Recognition of a bacterial cupin by a 90-residue minibinder

A leucine, flanked by aromatic and charged neighbours, sits in a loop near the C-terminus of a bacterial cupin type-2 domain-containing protein, the target of this minibinder. All structures and outcomes here come from computation, and no affinity has been measured.

Target sequence: MKDKFFSLKDAPIKELEGRRMYMLITPETVKSNNISMVLIKVKQGQTVRPCHSHPTSEETIYIIQGEGDAWIDGEISAFKANTAIVFPRDAKHMIRNTGNSELEVLCVFSPPVTPESYQLFRNIGFKEEK

Starting binder sequence: SVFKKIKNDPELQKRFKALLQEYKDLVKANPDFSEKDAQKLFEKVAKLLGGVTPEEVQNFFKKKFNLTPKDFKDPDAVDLIIKFDFDYYH

Computed backbone of the complex, before any changes:
Amino acid sequence: MKDKFFSLKDAPIKELEGRRMYMLITPETVKSNNISMVLIKVKQGQTVRPCHSHPTSEETIYIIQGEGDAWIDGEISAFKANTAIVFPRDAKHMIRNTGNSELEVLCVFSPPVTPESYQLFRNIGFKEEK
Amino acid sequence: SVFKKIKNDPELQKRFKALLQEYKDLVKANPDFSEKDAQKLFEKVAKLLGGVTPEEVQNFFKKKFNLTPKDFKDPDAVDLIIKFDFDYYH
């Protein structure tokens, strides 16, 4: 049972630019052959940076709480809680918190992502603010 | 791969990031840095890692971070690499 169950309270946490990431389904926690899964929290006014893509994986996210904007390959759309979004394989994407509370997002990757597999783009995404 | 060499050796990763920090500090102090200075950085990184060429280092920075040699005159571009966490799963 412990090799199949993993609680958010036990999650390894990574502080990244614009988000706090909680590792849920990864080789270091509970491994799945077909997906990896993390939860991210985005403080009010923050943006998940930098823009990135997953060349070999599709990412599907579910907005647990909050609201914001998604940038996907140059197109911007607003989202709110209880919305599912697909980032197609290798789609460049960003999200930002435009609400007045913490944004919580469940992120699922198929097949699993690794630190080596994704690509970063520092000057692509939401237009720069002063 | 360049990524695996850095990830799999914590001491090498520290030295890699220290080398980039040294380069960043030099770029901030000398705005005349050019693509030739970036090429020298790639050579130093390749020597540090061993078993890879400077071209492979350059290709790693382009592929992983979307950085070309001209981007390395911008200290913020170098910072992207320094701050990158090689151990997390996204």

That leucine, target Leu120, initially meets binder Phe65, Leu80 and Phe84. Nearby, binder Lys64 hydrogen-bonds to the loop's backbone, and binder Asp71 and Asp74 form salt bridges with target Arg122. The binder's tail reaches a target strand bearing Lys14 and Leu16. Each candidate carries mutations in the template, the best binder so far, and is compared with it.

The first candidate carries Phe3Val, in the binder's first helix, where the ring rests on target Pro115 and Glu116. The mutation is predicted to diminish binding greatly. No reliable bound arrangement emerges, perhaps because valine is too short to cover the proline and is less suited to a helix.

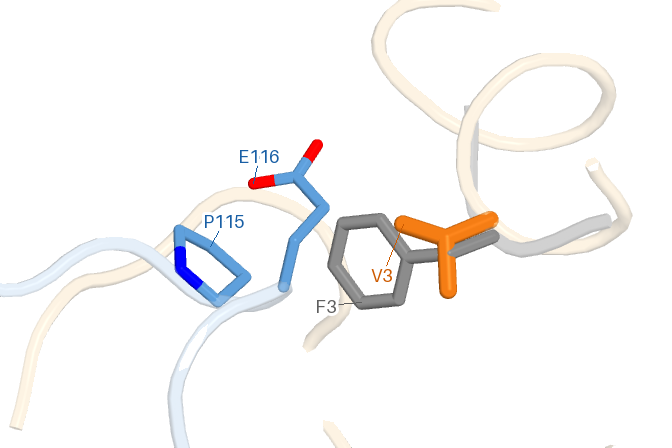
Phe3Val beside target Pro115 and Glu116, with the old side chain gray, the new one orange and target residues blue. The close-ups each come from a single predicted structure, whose polar contacts are dashed; the discussion ignores those that don't recur across predictions.

Leu80Phe alters a residue of the sixth helix that lies against target Pro50, Leu120 and Arg122. It is predicted to boost binding, and this candidate becomes the template. Phenylalanine keeps those partners and adds target Phe121. The broad ring probably covers this largely nonpolar patch more fully, outweighing the loss of binder Asp71's salt bridge.

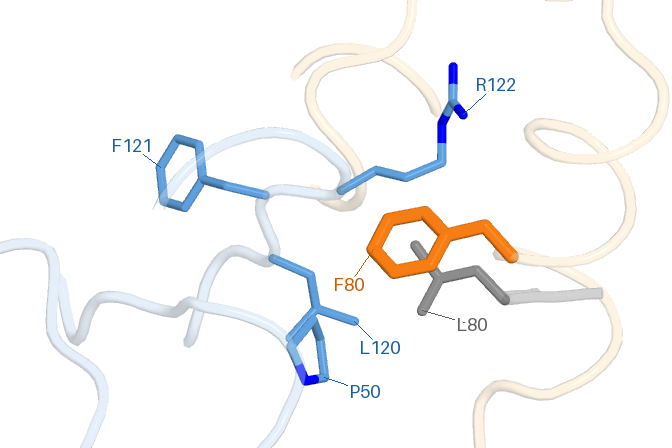
Leu80Phe among target Pro50, Leu120, Phe121 and Arg122.

Lys62Leu, Phe65Asp, Asp87Tyr and Tyr88Arg come together. Binder Lys62 and Asp87 only graze target Gln119 and Pro115, respectively, while Phe65 covers target Leu120 and Tyr88 lies on target Lys14 and Leu16. The set is predicted to diminish binding sharply, leaving the binder's placement uncertain. A carboxylate beside a leucine and an arginine beside a lysine are both plausible causes.

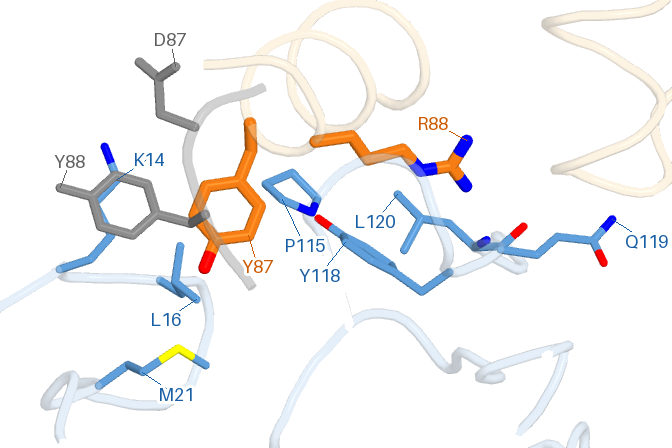
Tyr88Arg and Asp87Tyr, overlaid on the template's pose, near target Lys14, Leu16, Pro115 and Tyr118.

Phe65His changes the fourth-helix ring on target Leu120, and Phe86Met changes a tail residue that skims target Pro115. Together they are predicted to diminish binding. The binder shifts, His65 scarcely reaches the leucine, Met86 finds no lasting partner, and binder Phe84 leaves the leucine too. Histidine may be too small and polar for this contact.

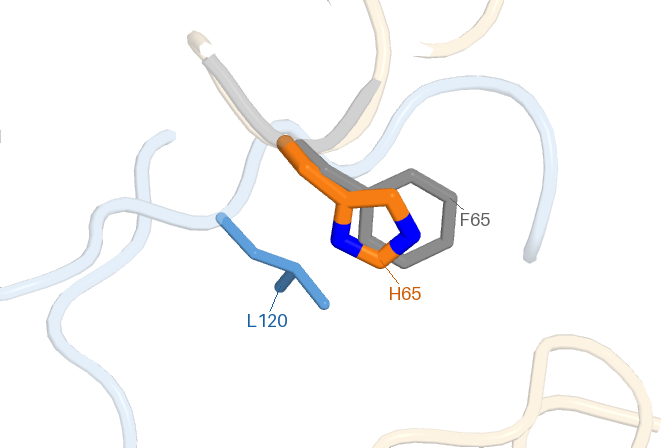
Phe65His beside target Leu120.

Another candidate pairs Phe84Met with Asp87Phe. The original Phe84 presses on target Tyr118 and Leu120, whereas Asp87 hardly meets target Pro115. Binding is predicted to diminish greatly, and no dependable pose remains. Flexible methionine may be a poor substitute for a flat ring, although the lost aspartate could also matter.

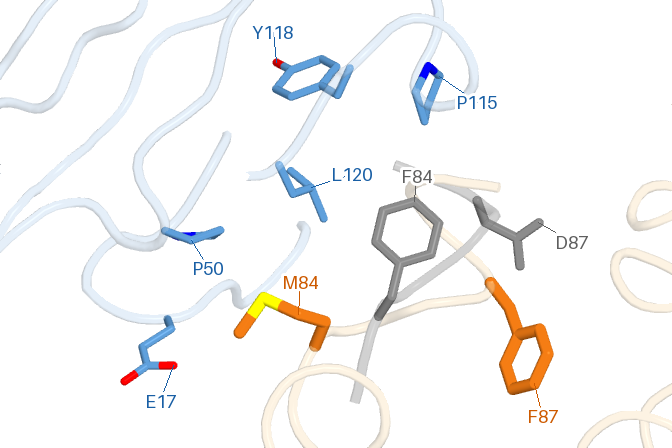
Phe84Met and Asp87Phe with target Pro115, Tyr118 and Leu120.

Phe80Tyr adds a hydroxyl to the ring on the Leu120 patch, while His90Gln replaces the terminal residue, which hydrogen-bonds to target Arg19 and touches target His52 and Tyr118. The pair is predicted to diminish binding. Tyr80 loses target Pro50 and Phe121, and Gln90 lies against target His52 and His54 without the arginine bond. The hydroxyl may fit the nonpolar patch poorly, but either mutation could be responsible.

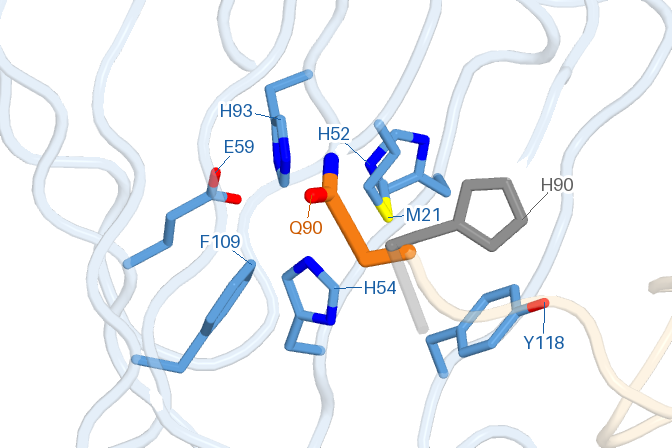
His90Gln near target His52, His54 and Tyr118.

Ala77Trp and Phe80Trp put two indoles on the sixth helix, where Ala77 brushes target Arg122 and Phe80 spans the adjoining patch. This too is predicted to diminish binding. Trp77 gains no firmer contact, Trp80 misses target Phe121, and binder Asp74 loses its salt bridge. The added bulk probably disturbs the fit around the arginine.

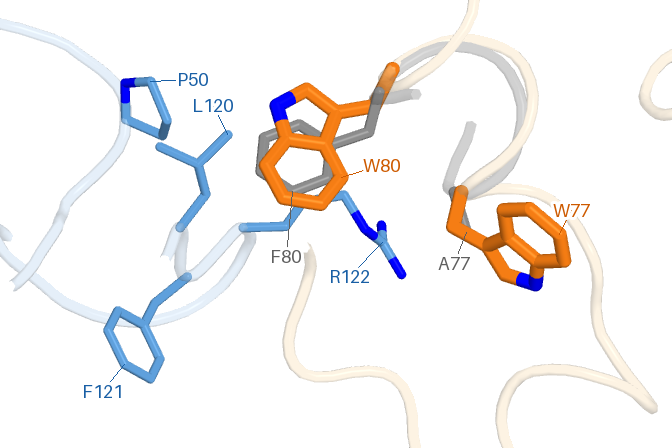
Phe80Trp and Ala77Trp with target Pro50, Leu120, Phe121 and Arg122.

The next candidate combines Phe65Leu, Asp74Trp, Asp76Arg and Phe80Glu. Both phenylalanines touch target Leu120, while binder Asp74 pairs with target Arg122 and Asp76 lies at that arginine's fringe. The combination is predicted to diminish binding severely, and its contacts cannot be assigned with confidence. Likely liabilities include a charge on the nonpolar patch and the removal of acids near the arginine.

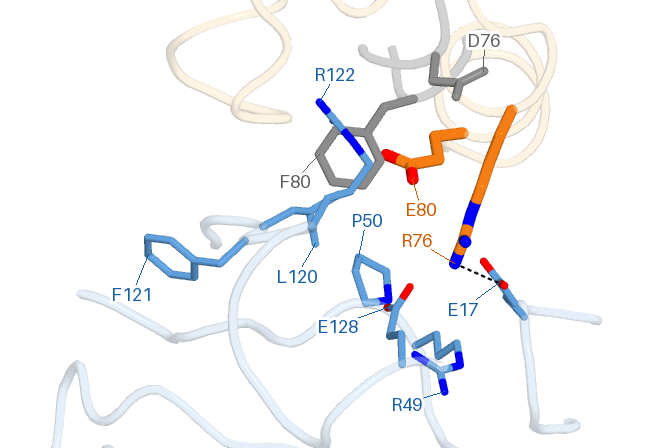
Phe80Glu and Asp76Arg near target Pro50, Leu120, Phe121 and Arg122.

Ser1Thr and Tyr88Trp affect opposite ends of the binder, where Ser1 hydrogen-bonds to target Glu116 and Tyr88 rests on target Lys14 and Leu16. Predicted binding is essentially unchanged, and the template stays. Both replacements preserve those contacts, which suggests that a similar hydroxyl group and another aromatic ring can do the same work.

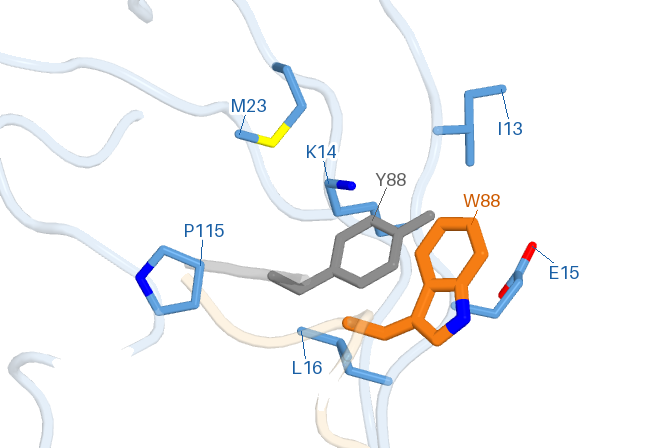
Tyr88Trp beside target Lys14, Leu16 and Met23.

Lys4Gln replaces a first-helix residue lying against target Glu116, and Asn66Ser a loop residue against target Phe121. These mutations are predicted to boost binding, and both enter the template. Gln4 hydrogen-bonds to the glutamate. Ser66 keeps the phenylalanine contact and adds hydrogen bonds to target Gln119 and the backbone of Leu120. The new polar pairings probably explain the gain, though their shares are unknown.

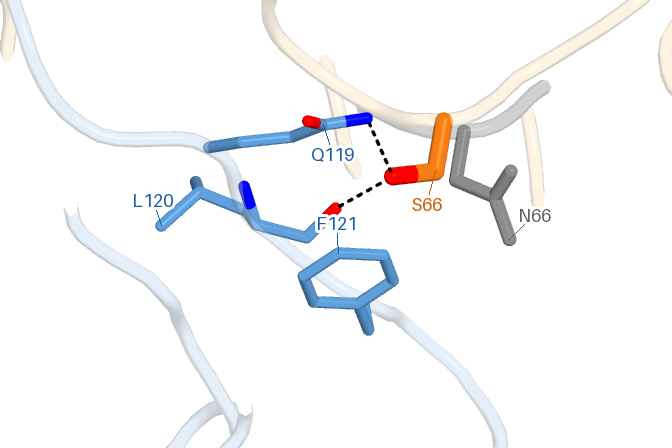
Asn66Ser with target Gln119, Leu120 and Phe121.

Ser66Tyr then exchanges that serine, bonded to target Gln119 and Leu120, for an aromatic residue. The exchange is predicted to diminish binding. Tyrosine leans on target Gln119 and Phe121 but makes neither hydrogen bond. As the only mutation, it suggests that a hydroxyl held near the backbone is worth more here than added surface.

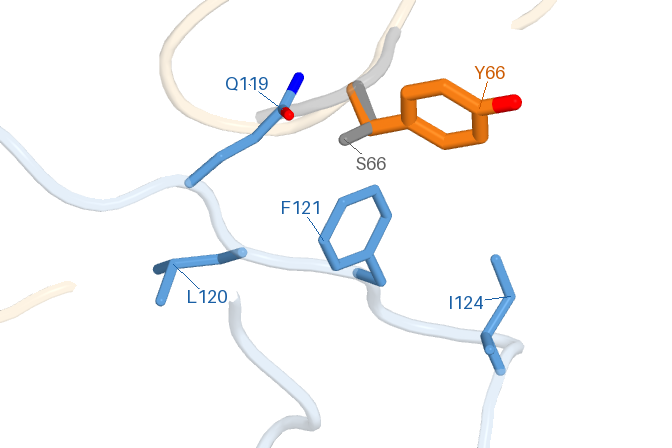
Ser66Tyr with target Gln119, Leu120 and Phe121.

Val78Ile, Phe84Tyr, Tyr89Trp and His90Gln arrive as a group. Val78 has no persistent target partner, and Phe84 contacts target Tyr118 and Leu120. In this template, Tyr89 touches target Met23, Thr114 and Pro115, and His90 meets target His52 and Phe109. The group is predicted to boost binding and is carried forward whole.

The binder shifts, and Tyr84 hydrogen-bonds to target Glu17 while touching target Pro50 and Leu120. Ile78 still lacks a partner, Trp89 only skims target Pro115, and Gln90 moves to target Lys14. Binder Lys83 forms a salt bridge with target Glu17, and binder Leu67 and Asp71 regain target Arg122, as binder Ser1 and Phe3 lose their contacts. Engaging the glutamate plausibly favors the new pose, but no single mutation can take the credit.

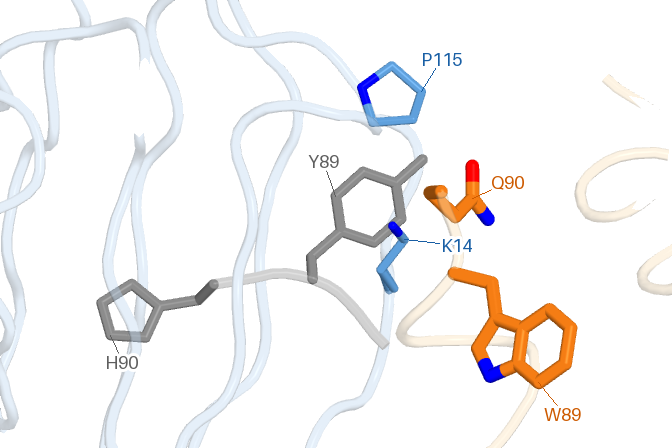
His90Gln and Tyr89Trp near target Lys14 and Pro115, with the previous binder overlaid on the new pose.

Leu67Glu and Tyr88Leu follow. Leu67 lies along target Arg122, and Tyr88 now contacts target Leu16, Tyr118 and Leu120 while hydrogen-bonding to the backbone of target Glu17. This candidate is predicted to diminish binding greatly and has no well-defined pose. Although glutamate could pair with arginine, losing the leucine's packing along with the tyrosine's ring and hydroxyl may cost far more.

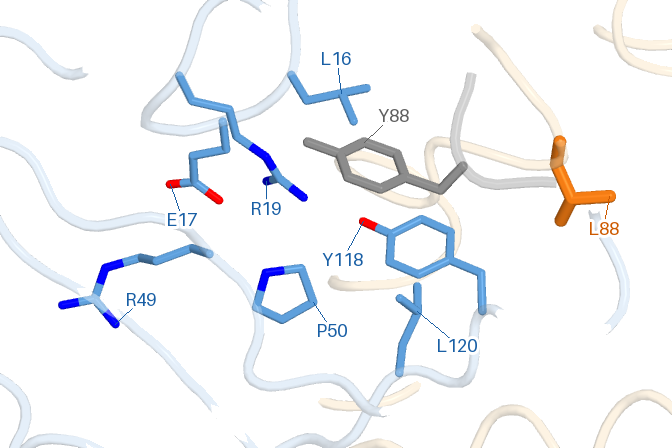
Tyr88Leu, overlaid on the template's pose, near target Leu16, Glu17, Tyr118 and Leu120.

Phe80Trp returns, now with Asp87Glu. Phe80 still covers the Leu120 patch, and Asp87 lightly touches target Lys14 and Leu16. Binding is predicted to diminish steeply. Trp80 keeps all the ring's partners and Glu87 stays peripheral, yet binder Leu67, Asp71 and Ala77 lose target Arg122. As before, the indole may disrupt its neighbours around the arginine, though it is never tested alone.

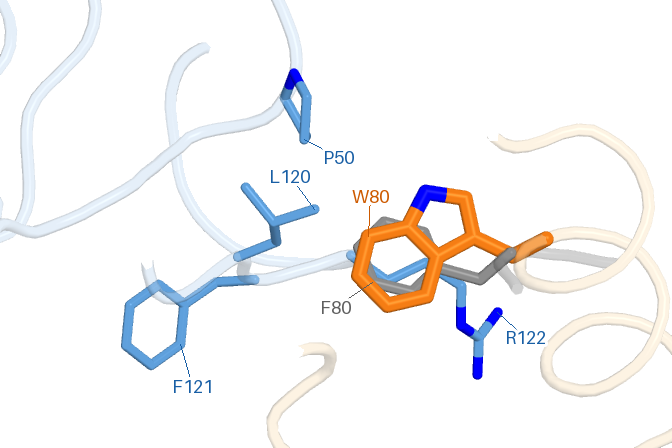
Phe80Trp among target Pro50, Leu120, Phe121 and Arg122.

Tyr84Trp enlarges the ring that bonds to target Glu17 and touches target Pro50 and Leu120. The mutation is predicted to diminish binding. Tryptophan retains only the leucine, and the binder shifts, restoring its Ser1 and Phe3 contacts while its Lys83 and Tyr88 release target Glu17. Tyrosine's size and hydroxyl thus appear to support the whole network around that glutamate.

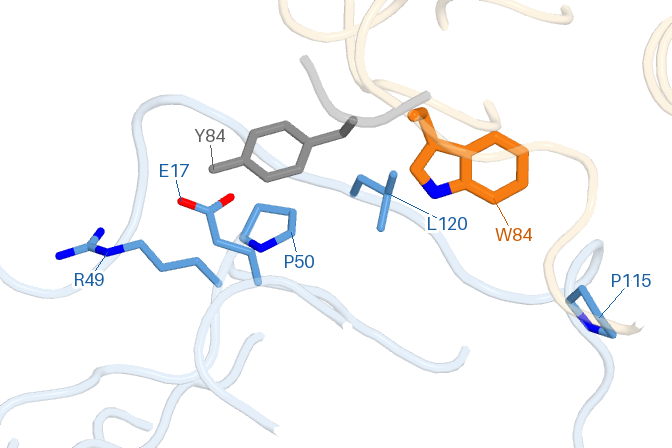
Tyr84Trp with target Glu17, Pro50 and Leu120.

Gln4Glu alters a residue just within reach of target Pro115, and Tyr88Val removes the ring that links target Leu16, Glu17, Tyr118 and Leu120. The two are predicted to diminish binding. In a shifted pose, Glu4 sits near the like charge of target Glu116, Val88 settles on target Lys14 and Leu16, and binder Lys83 and Tyr84 lose their bonds to target Glu17. Repulsion and the missing tyrosine may both contribute.

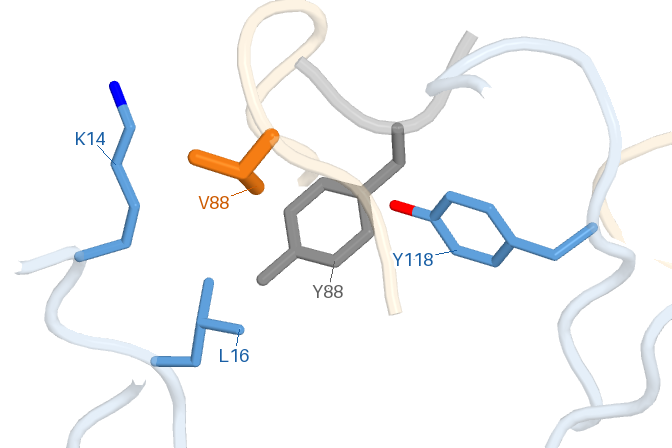
Tyr88Val near target Lys14, Leu16 and Tyr118, with the template overlaid on the new pose.

Lys63Arg and Asp87Tyr change marginal contacts, the former with target Gln119 and the latter with target Lys14 and Leu16. The pairing is predicted to diminish binding. Arg63 stays marginal, while Tyr87 spreads over target Lys14, Leu16 and Pro115. Binder Tyr88, however, loses its bond to the backbone of target Glu17, which may outweigh the extra packing.

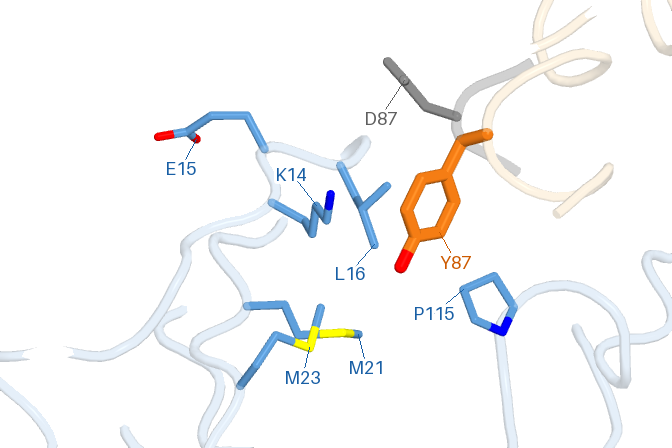
Asp87Tyr beside target Lys14, Leu16 and Pro115.

The best design carries Lys4Gln, Asn66Ser, Val78Ile, Leu80Phe, Phe84Tyr, Tyr89Trp and His90Gln. Together these are predicted to boost binding greatly over the starting binder, with a confidently modelled interface.

Final binder sequence: SVFQKIKNDPELQKRFKALLQEYKDLVKANPDFSEKDAQKLFEKVAKLLGGVTPEEVQNFFKKKFSLTPKDFKDPDAIDFIIKYDFDYWQ

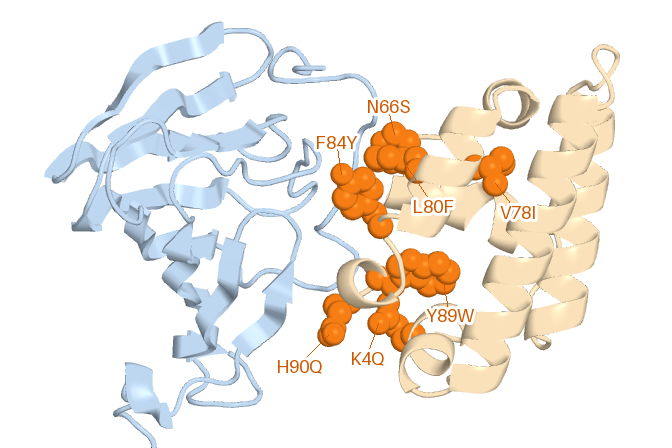
The final complex, with the target pale blue, the binder pale orange and side chains that differ from the start as orange spheres.

The predictions favor a binder that surrounds target Leu120 with aromatic rings and secures the edges with polar contacts. Phenylalanine suits binder positions 65 and 80, while tyrosine suits 84 and 88, where it can also hydrogen-bond to target Glu17 alongside the salt bridge from binder Lys83. Binder Lys64 and a small serine at 66 bond to the backbone of the target loop. Target Arg122 is best met by a leucine at binder position 67 and aspartates at 71 and 74.

The predictions disfavor extra bulk that costs hydrogen bonds, as tyrosine does at binder position 66 and tryptophan at 84. With less certainty, because the mutations come in combination, they also disfavor polar residues at 65, a larger ring or a charge at 80, nonaromatic residues at 84 and 88, replacement of Asp87, and an acid near target Glu116.